Reading an antibody interface with the leucine-responsive regulatory protein

The target is the leucine-responsive regulatory protein of Gammaproteobacteria, a transcriptional regulator, and the sequence used here may cover just one domain.

Target sequence: MLVKRTPVWVQIELKAHNAESFARFEALVHDTPEVTECVAVGGGVDYLVKFEATTIDTYQRLIDEWLVSDVGIERYFTYIVTKTVKRPSASISIDDLAT

The site consists mainly of two helical stretches, roughly E20 to D31 and T58 to S69, with neighbouring loops that supply R5, T32 to E34, T54, D70 and V71. It mixes acidic and basic side chains with small hydrophobic patches. The binder is an antibody Fv.

Starting heavy and light chains: VH: DVQLQESGPSLVKPSQTLSLTCSVTGDSSTILRWSWIRKFPGNRLEYMGYVGYEGGPYYNPSLKSRISITRDTSKNQYYLDLNSVTTEDTATYYCANWFLYYWGQGTLVTVSA VL: DIVLTQSPATLSVTPGNSVSLSCRASQSVSSLLHWYQQKSHESPRLLIKYASTLESGIPSRFRGRGRGTRFRLSINSVETEDFGMYFCQQGASRPYTFGGGTKLEIK

Predicted structure:
């Protein structure tokens, strides 16, 4: 039986904006299995991160662990998903339709 | 501040299971991932693995068939089990947090007949 | 596994002089390289994280530099309390690995 997980989106802003700072943060993301999605973005924030955890308390502990690591987070903003309005479309190729 | 204390037997016979406990107290007791590291005679350090909250444990592939790292969050304790030990498992064993900023005092475990 | 090679294996120094310790990685670890000190009968103590960031409470005579595959730890004006083992550790790729260590001893 799969355990239901609460999606949480997080905006991340780093203290420094150089290759070293990006590599440091991205390594932390890769080593955090509860992160299911992370994209680098433009427009005032550095990353959008999706956490999936069984409870909001678990999410808070995960983000606190990141802060203790001193990875270089300047600010973060938490957005708890309350409703999924539209899901991503599955990709359907022309080849899939031919079968 | 965080305090870590390893405990367990100092002598284990070959082929038995080495079992250690890490007790964690202090401000960082809620950190979700804790690691085990060992130091062999001759000063070689080996990262053994970690246990997390909801992500599965990670084990060094060199130990994967023999190692188990578990936790009891109600006691704030973390456990190492190493099966089928040989004299080459003689080492000082440390617990630490997952990014290795906080280390215990270490406990020497000797594997000998 | 990423192999970290530390050199020299032993470094003899008179207190007051400065030293530099080397750590070389078998492949790039970016800046995810950390330095530890371990004195006799003590646990490892973090000195430098992320190649160059001094840990809180560590004297400013310690300095780390480097990126990629080549890293150095410098100690300006070595004090008697600085003698012991020094290890580098990479956090870029699991399993995390340690160097073989450099023993800093009195000349």
């Amino acid at each position: 039986m799969l355990v239901k997980r609460t999606p949480v989106w997080v905006q991340i802003e780093l203290k420094a904006h150089n290759a070293e700072s990006f590599a440091r943060f991205e390594a932390l993301v890769h080593d955090t299995p509860e992160v299911t999605e992370c994209v680098a973005v433009g427009g005032g924030v550095d990353y959008l991160v999706k956490f999936e955890a069984t409870t909001i308390d678990t999410y808070q502990r995960l983000i606190d662990e990141w802060l203790v690591s001193d990875v270089g987070i300047e600010r973060y903003f938490t957005y708890i998903v309350t409703k999924t309005v539209k899901r991503p479309s599955a990709s359907i190729s022309i080849d899939d339709l031919a079968t | 501040d965080v305090q870590l204390q390893e405990s367990g037997p100092s002598l284990v016979k070959p082929s038995q299971t080495l079992s250690l406990t890490c007790s964690v107290t202090g401000d960082s007791s809620t950190i979700l991932r804790w690691s085990w590291i060992r130091k062999f005679p001759g000063n070689r350090l080996e990262y053994m693995g970690y246990v997390g909250y909801e992500g599965g444990p990670y084990y060094n592939p060199s130990l994967k068939s023999r190692i188990s790292i578990t936790r009891d969050t109600s006691k704030n304790q973390y456990y190492l089990d190493l099966n089928s030990v040989t004299t080459e498992d003689t080492a000082t064993y440390y617990c630490a947090n997952w990014f290795l900023y906080y280390w215990g005092q270490g406990t020497l475990v000797t594997v000998s007949a | 596994d990423i192999v970290l090679t530390q050199s020299p294996a032993t470094l003899s120094v008179t207190p007051g002089n400065s030293v530099s310790l080397s750590c070389r990685a078998s492949q790039s670890v970016s800046s995810l390289l950390h330095w530890y000190q371990q004195k006799s009968h003590e646990s490892p103590r973090l000195l430098i994280k992320y190649a160059s960031t001094l840990e809180s409470g560590i004297p400013s005579r310690f300095r780390g530099r480097g990126r990629g595959t080549r890293f150095r730890l410098s100690i300006n004006s070595v004090e008697t309390e600085d003698f012991g083992m020094y290890f580098c550790q990479q956090g870029a790729s699991r399993p995390y690995t340690f160097g073989g260590g450099t023993k800093l001893e009195i000349k």

Numbering runs sequentially along each chain. Antibody residues always carry the label heavy or light, and unlabelled residues belong to the target. Each mutant is built on, and compared with, the baseline, the best design so far. All structures are computed, and so is every verdict on whether binding rises, falls or holds; nothing here is measured.

We begin with light L32I, which is predicted to be helpful. In CDR-L1, the leucine rests against A23 and R24, while the isoleucine keeps only R24. Elsewhere, heavy E54 gains a backbone hydrogen bond to R5 and light Y50 reaches D70. The branched side chain may let its neighbours settle better, since its own contacts do not explain the gain. This mutant becomes the baseline.

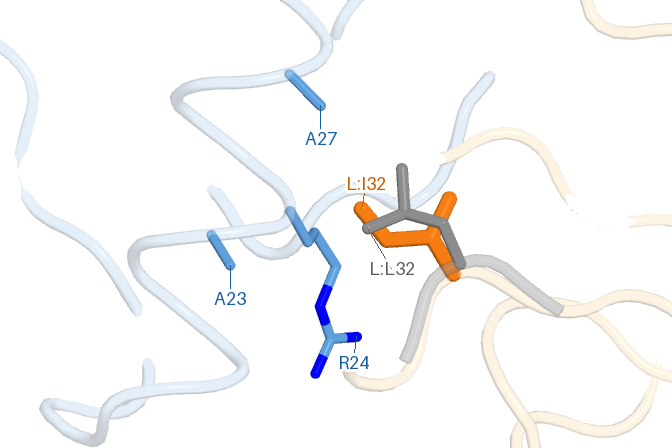
Light L32I beside target A23, R24 and A27, with the old side chain gray, the new one orange and target residues blue. In every panel, a dashed line is a polar contact in that particular model; the text goes by what most predictions agree on, which may be fewer bonds.

Light Y50W is predicted to be harmless, but no improvement. Tryptophan at this CDR-L2 position covers R24, D70 and V71 as tyrosine does, and adds hydrogen bonds involving R24 and the backbone of S69 and D70. The patch seems to accept either aromatic ring, and the baseline keeps tyrosine.

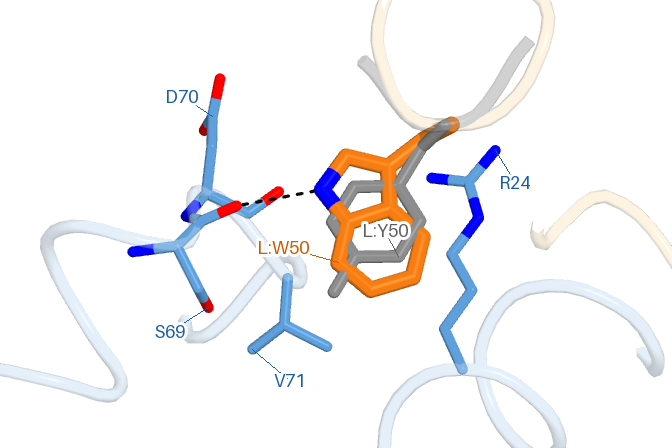
Light Y50W with target R24, S69, D70 and V71.

Heavy E54D with heavy Y101D is predicted to be severely damaging. In the baseline, heavy E54 of CDR-H2 forms a salt bridge with R5 and hydrogen bonds to T54 and T58, while heavy Y101 of CDR-H3 lies against S69. The mutant cannot be placed reliably on the target. Aspartate may be too short to replace the glutamate, and at heavy 101 it would bring negative charge near D70.

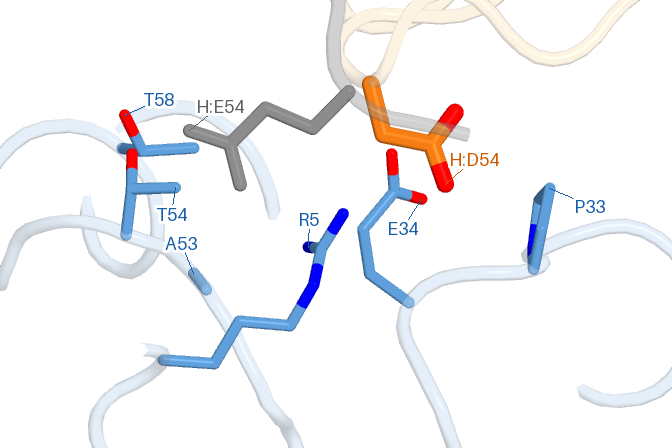
Heavy E54D, overlaid on the baseline pose, with target R5, E34, T54 and T58.

The pairing of heavy T30I and light K49Y is predicted to be very harmful. Heavy T30 of CDR-H1 ordinarily touches D64, and light K49, a framework residue, forms a salt bridge with D70. No trustworthy complex emerges for the mutant. Losing that charge pair is a plausible cause, though an isoleucine beside acidic D64 could also contribute.

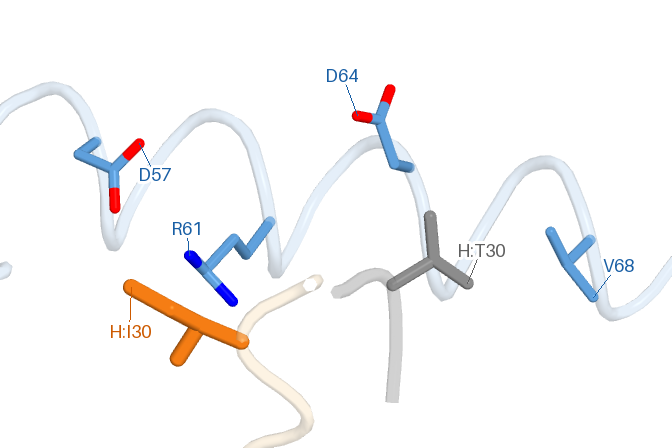
Heavy T30I, overlaid on the baseline pose, with target R61, D64 and V68.

With light S30T and light Y50D, the modelled interaction gets weaker. Threonine turns a glancing CDR-L1 contact into packing against A23. Aspartate gains a salt bridge to R24 but gives up the ring's contacts with D70 and V71, and light K49 no longer packs against D70. A new salt bridge apparently need not repay the loss of a broad surface.

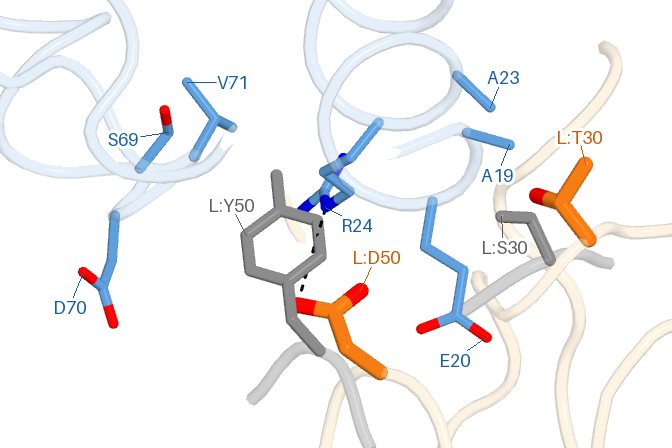
Light Y50D and light S30T with target A23, R24, D70 and V71.

Heavy E54S plus heavy G55I is predicted to be harmful. Serine hydrogen bonds to E34 and still touches T54, but the glutamate's links to R5 and T58 disappear. Isoleucine packs against P33 and E34 in place of the glycine's backbone hydrogen bond to E34. The loop probably surrenders more in polar contacts than it recovers in packing.

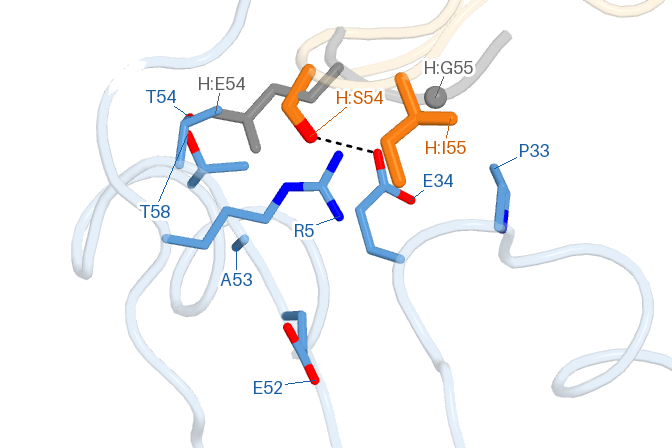
Heavy E54S and heavy G55I with target R5, P33, E34, T54 and T58.

When heavy S29G joins heavy F99Y, the modelled interaction weakens. Heavy 29 loses its backbone hydrogen bond to R61. In CDR-H3, phenylalanine contacts E65, V68 and S69, whereas tyrosine lets go of V68 and finds no hydrogen bond for its hydroxyl. Either loss could matter, and the baseline stands.

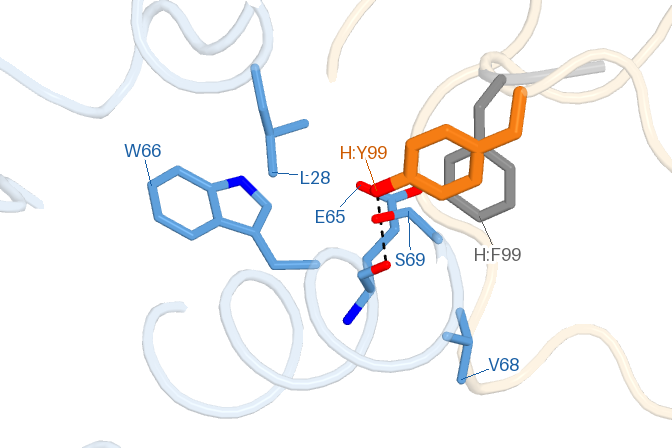
Heavy F99Y with target E65, V68 and S69.

The triple mutant heavy Y53L, heavy G55R and light Y50E is predicted to be highly damaging. It alters the residues that pack against T58, hydrogen bond to E34, and cover R24, D70 and V71, respectively. Its placement is too uncertain for new contacts to be read. Removing two aromatic rings while crowding a glycine position offers several possible causes.

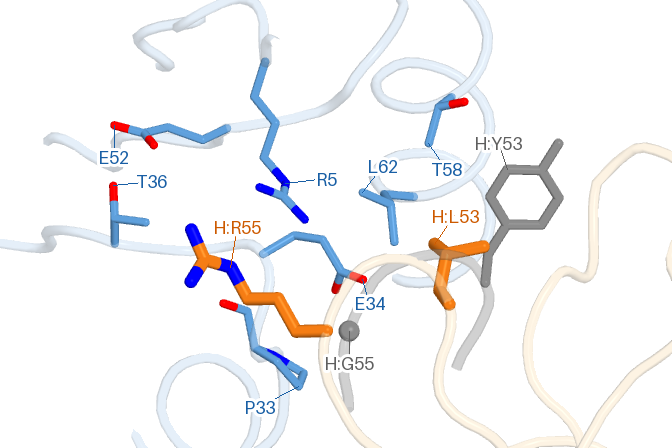
Heavy G55R and heavy Y53L with target R5, P33, E34 and T58.

Light K49T together with light Y50L makes the modelled interaction much weaker, with no dependable binding arrangement. Threonine cannot supply the lysine's salt bridge to D70, and leucine lacks the flat face that tyrosine lays over R24 and V71. These adjacent residues plausibly work together to hold the target loop around D70.

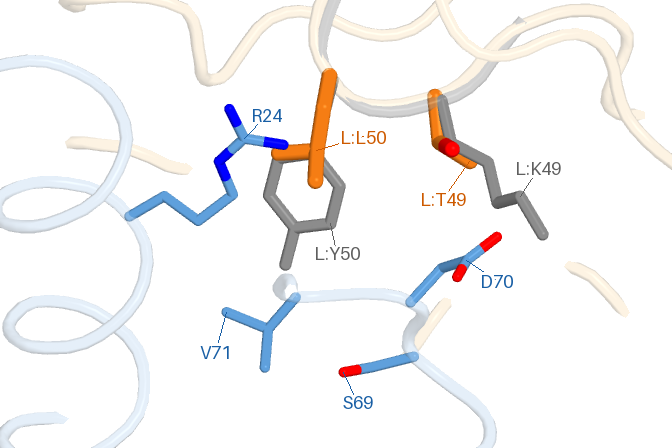
Light Y50L and light K49T, overlaid on the baseline pose, with target R24, D70 and V71.

Heavy L32Y with light Y96R is predicted to be advantageous. Tyrosine in CDR-H1 keeps the leucine's contacts with R61, L62 and E65, extends to T58, and hydrogen bonds to E34. The backbones of heavy S28 and heavy I31 also engage R61, although heavy E54 and heavy G55 each lose a backbone hydrogen bond. In CDR-L3, arginine forfeits the old hydrogen bond to target D31 and finds no lasting partner. The contacts point to heavy Y32 as the likelier contributor, but it is not tested alone. Both mutations enter the baseline.

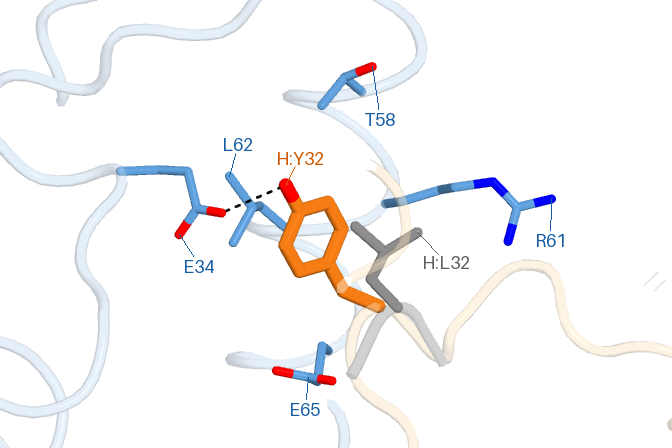
Heavy L32Y with target E34, T58, R61, L62 and E65.

With heavy T30K, heavy Y101R and light S31D, the modelled interaction gets stronger. Lysine stays against acidic D64, though it leaves V68. Arginine exchanges the tyrosine's contacts with S69 for a salt bridge to D70 and a hydrogen bond to the V68 backbone. Aspartate remains beside E20 and turns the serine's hydrogen bond to R24 into a salt bridge. Each new charge lies near an opposite one, which may explain their joint benefit. All three are carried forward.

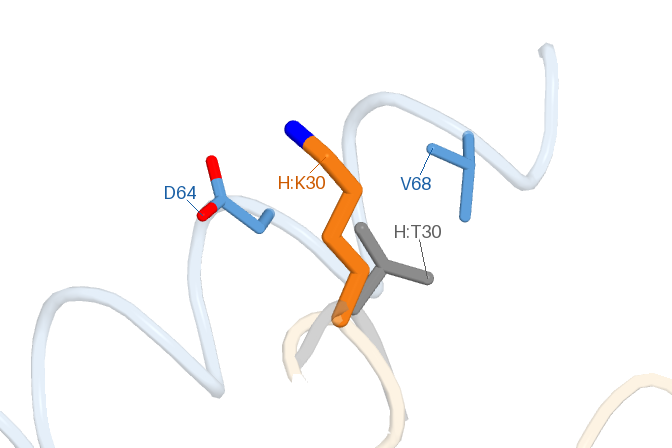
Heavy T30K with target D64 and V68.

Heavy R33I, on its own, is predicted to be severely harmful. The CDR-H1 arginine forms a salt bridge with E65 and a hydrogen bond to the backbone of target D31, tying together both helical stretches. Isoleucine merely grazes that region, and heavy residues 30 to 32 lose contacts too. This single mutation suggests that the arginine's reach and charge anchor the loop.

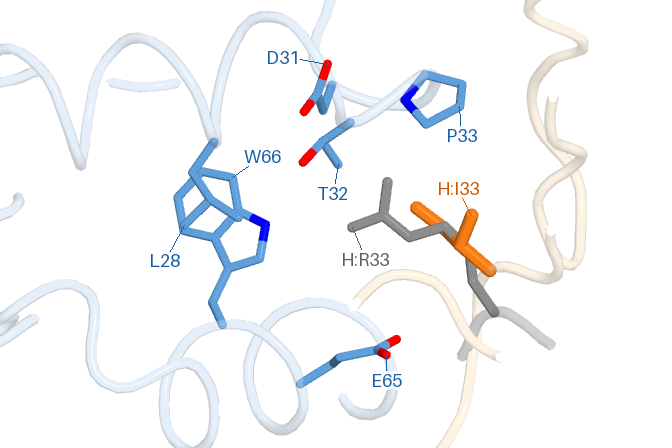
Heavy R33I with target D31, T32, P33 and E65.

Combining heavy S29D and light Y50R makes the modelled interaction far weaker. Heavy 29 only brushes R61 before and after, but its neighbours lose their backbone hydrogen bonds to R61. Arginine at light 50 reaches D70, yet abandons V71 and sets a positive charge close to R24. Repulsion there is a reasonable suspect, alongside the loosened heavy loop.

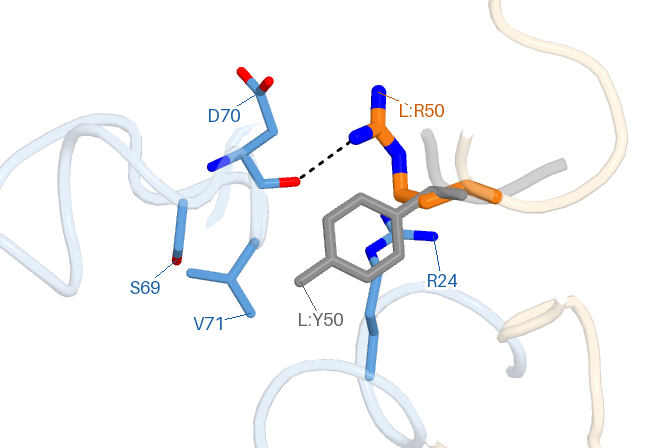
Light Y50R with target R24, S69, D70 and V71.

Heavy F99Y, light D31Y and light R94N are together predicted to be damaging. Heavy 99 keeps its contacts with E65 and S69. Tyrosine at light 31 gains A23 but loses the salt bridge to R24, and asparagine in CDR-L3 loses the one to target D31. The bridges from heavy R33 and heavy R101 vanish as well, so eroded charge pairing is a likely explanation.

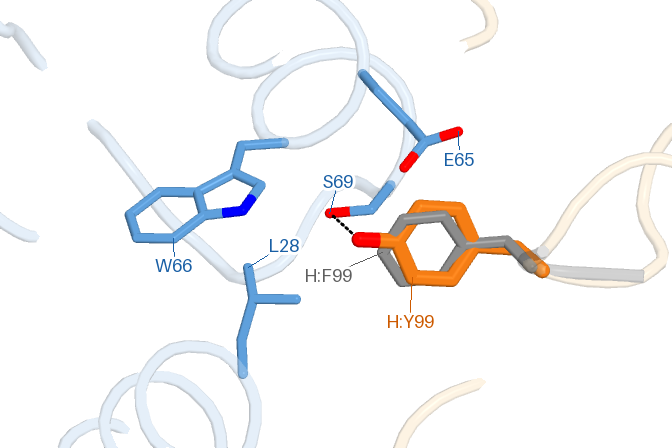
Heavy F99Y with target L28, E65, W66 and S69.

Heavy I31N with heavy G56I is predicted to be helpful. Asparagine preserves the backbone hydrogen bond to R61, while isoleucine gives CDR-H2 packing against P33 and E34 where glycine makes no stable contact. Heavy R33 adds a hydrogen bond to T32, and heavy E54 drops one to T54. Covering the proline looks useful, though the credit cannot be divided. This pair joins the baseline.

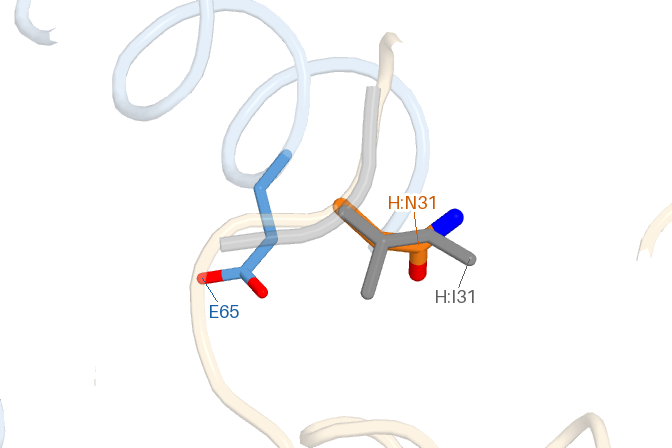
Heavy I31N with target E65.

For heavy N31L with light D31N, the modelled interaction becomes much weaker. Leucine loses the backbone hydrogen bond to R61 and only skims E65 and V68. On the light chain, asparagine hydrogen bonds to the E20 backbone but cannot form the salt bridge to R24. That charge may matter, as may a shift in the heavy loop. Hydrophobicity at heavy 31 is an incomplete explanation, since isoleucine there maintains the bond to R61.

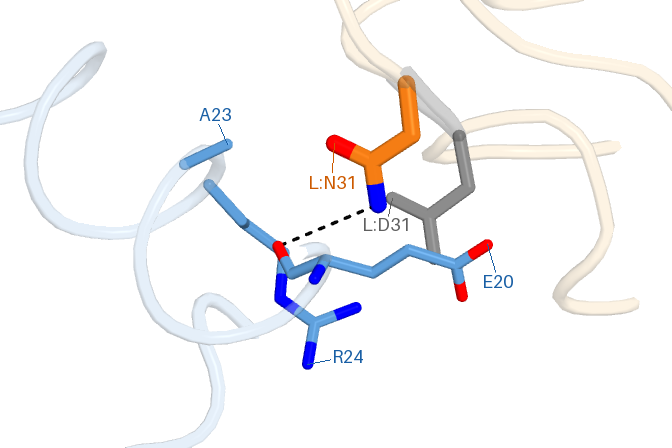
Light D31N with target E20, A23 and R24.

Heavy S29G with heavy Y50N is predicted to be tolerated, with binding about unchanged. Heavy 29 remains marginal to R61, and asparagine in CDR-H2 loses the tyrosine's hydrogen bond to the backbone of target D31. A new salt bridge from heavy D27 to R61 may compensate. The result hints that heavy F99Y caused the earlier setback with heavy S29G, although the backgrounds differ. The baseline is retained.

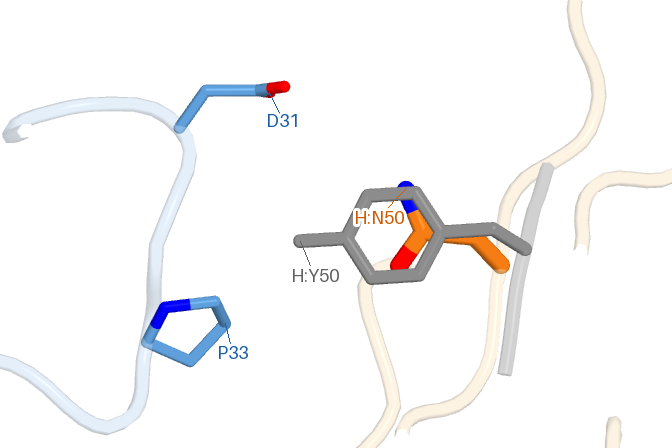
Heavy Y50N with target D31 and P33.

The best design overall therefore carries heavy T30K, I31N, L32Y, G56I and Y101R, and light S31D, L32I and Y96R. Its interface is modelled with confidence, and it is predicted to bind far better than the starting antibody.

Final heavy and light chains: VH: DVQLQESGPSLVKPSQTLSLTCSVTGDSSKNYRWSWIRKFPGNRLEYMGYVGYEGIPYYNPSLKSRISITRDTSKNQYYLDLNSVTTEDTATYYCANWFLRYWGQGTLVTVSA VL: DIVLTQSPATLSVTPGNSVSLSCRASQSVSDILHWYQQKSHESPRLLIKYASTLESGIPSRFRGRGRGTRFRLSINSVETEDFGMYFCQQGASRPRTFGGGTKLEIK

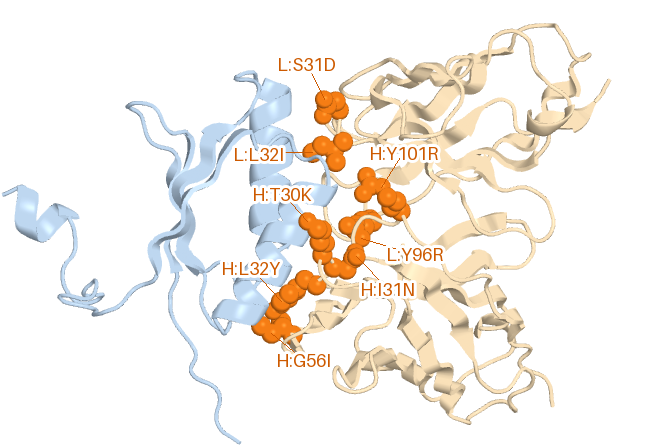
The final complex, with the target pale blue, the antibody pale orange and side chains that differ from the start as orange spheres.

What does this target want? The predictions favor a centre built on CDR-H1, with arginine at heavy 33 holding E65 and the backbone of target D31, tyrosine at heavy 32 spanning E34, T58, R61 and L62, and backbone hydrogen bonds to R61. Around it they favor complementary charges: heavy E54 for R5, light D31 for R24, light R94 for target D31, heavy K30 near D64, and light K49 and heavy R101 for D70. For packing, they favor a large aromatic at light 50, isoleucine at light 32 and heavy 56, and retaining phenylalanine at heavy 99.

They disfavor a hydrophobic replacement for heavy R33, a shorter side chain at heavy 54, neutralizing the established salt bridges, and trading the ring at light 50 for a charged or aliphatic group. Of these warnings, only the first rests on a single mutation; the others are inferred from combinations.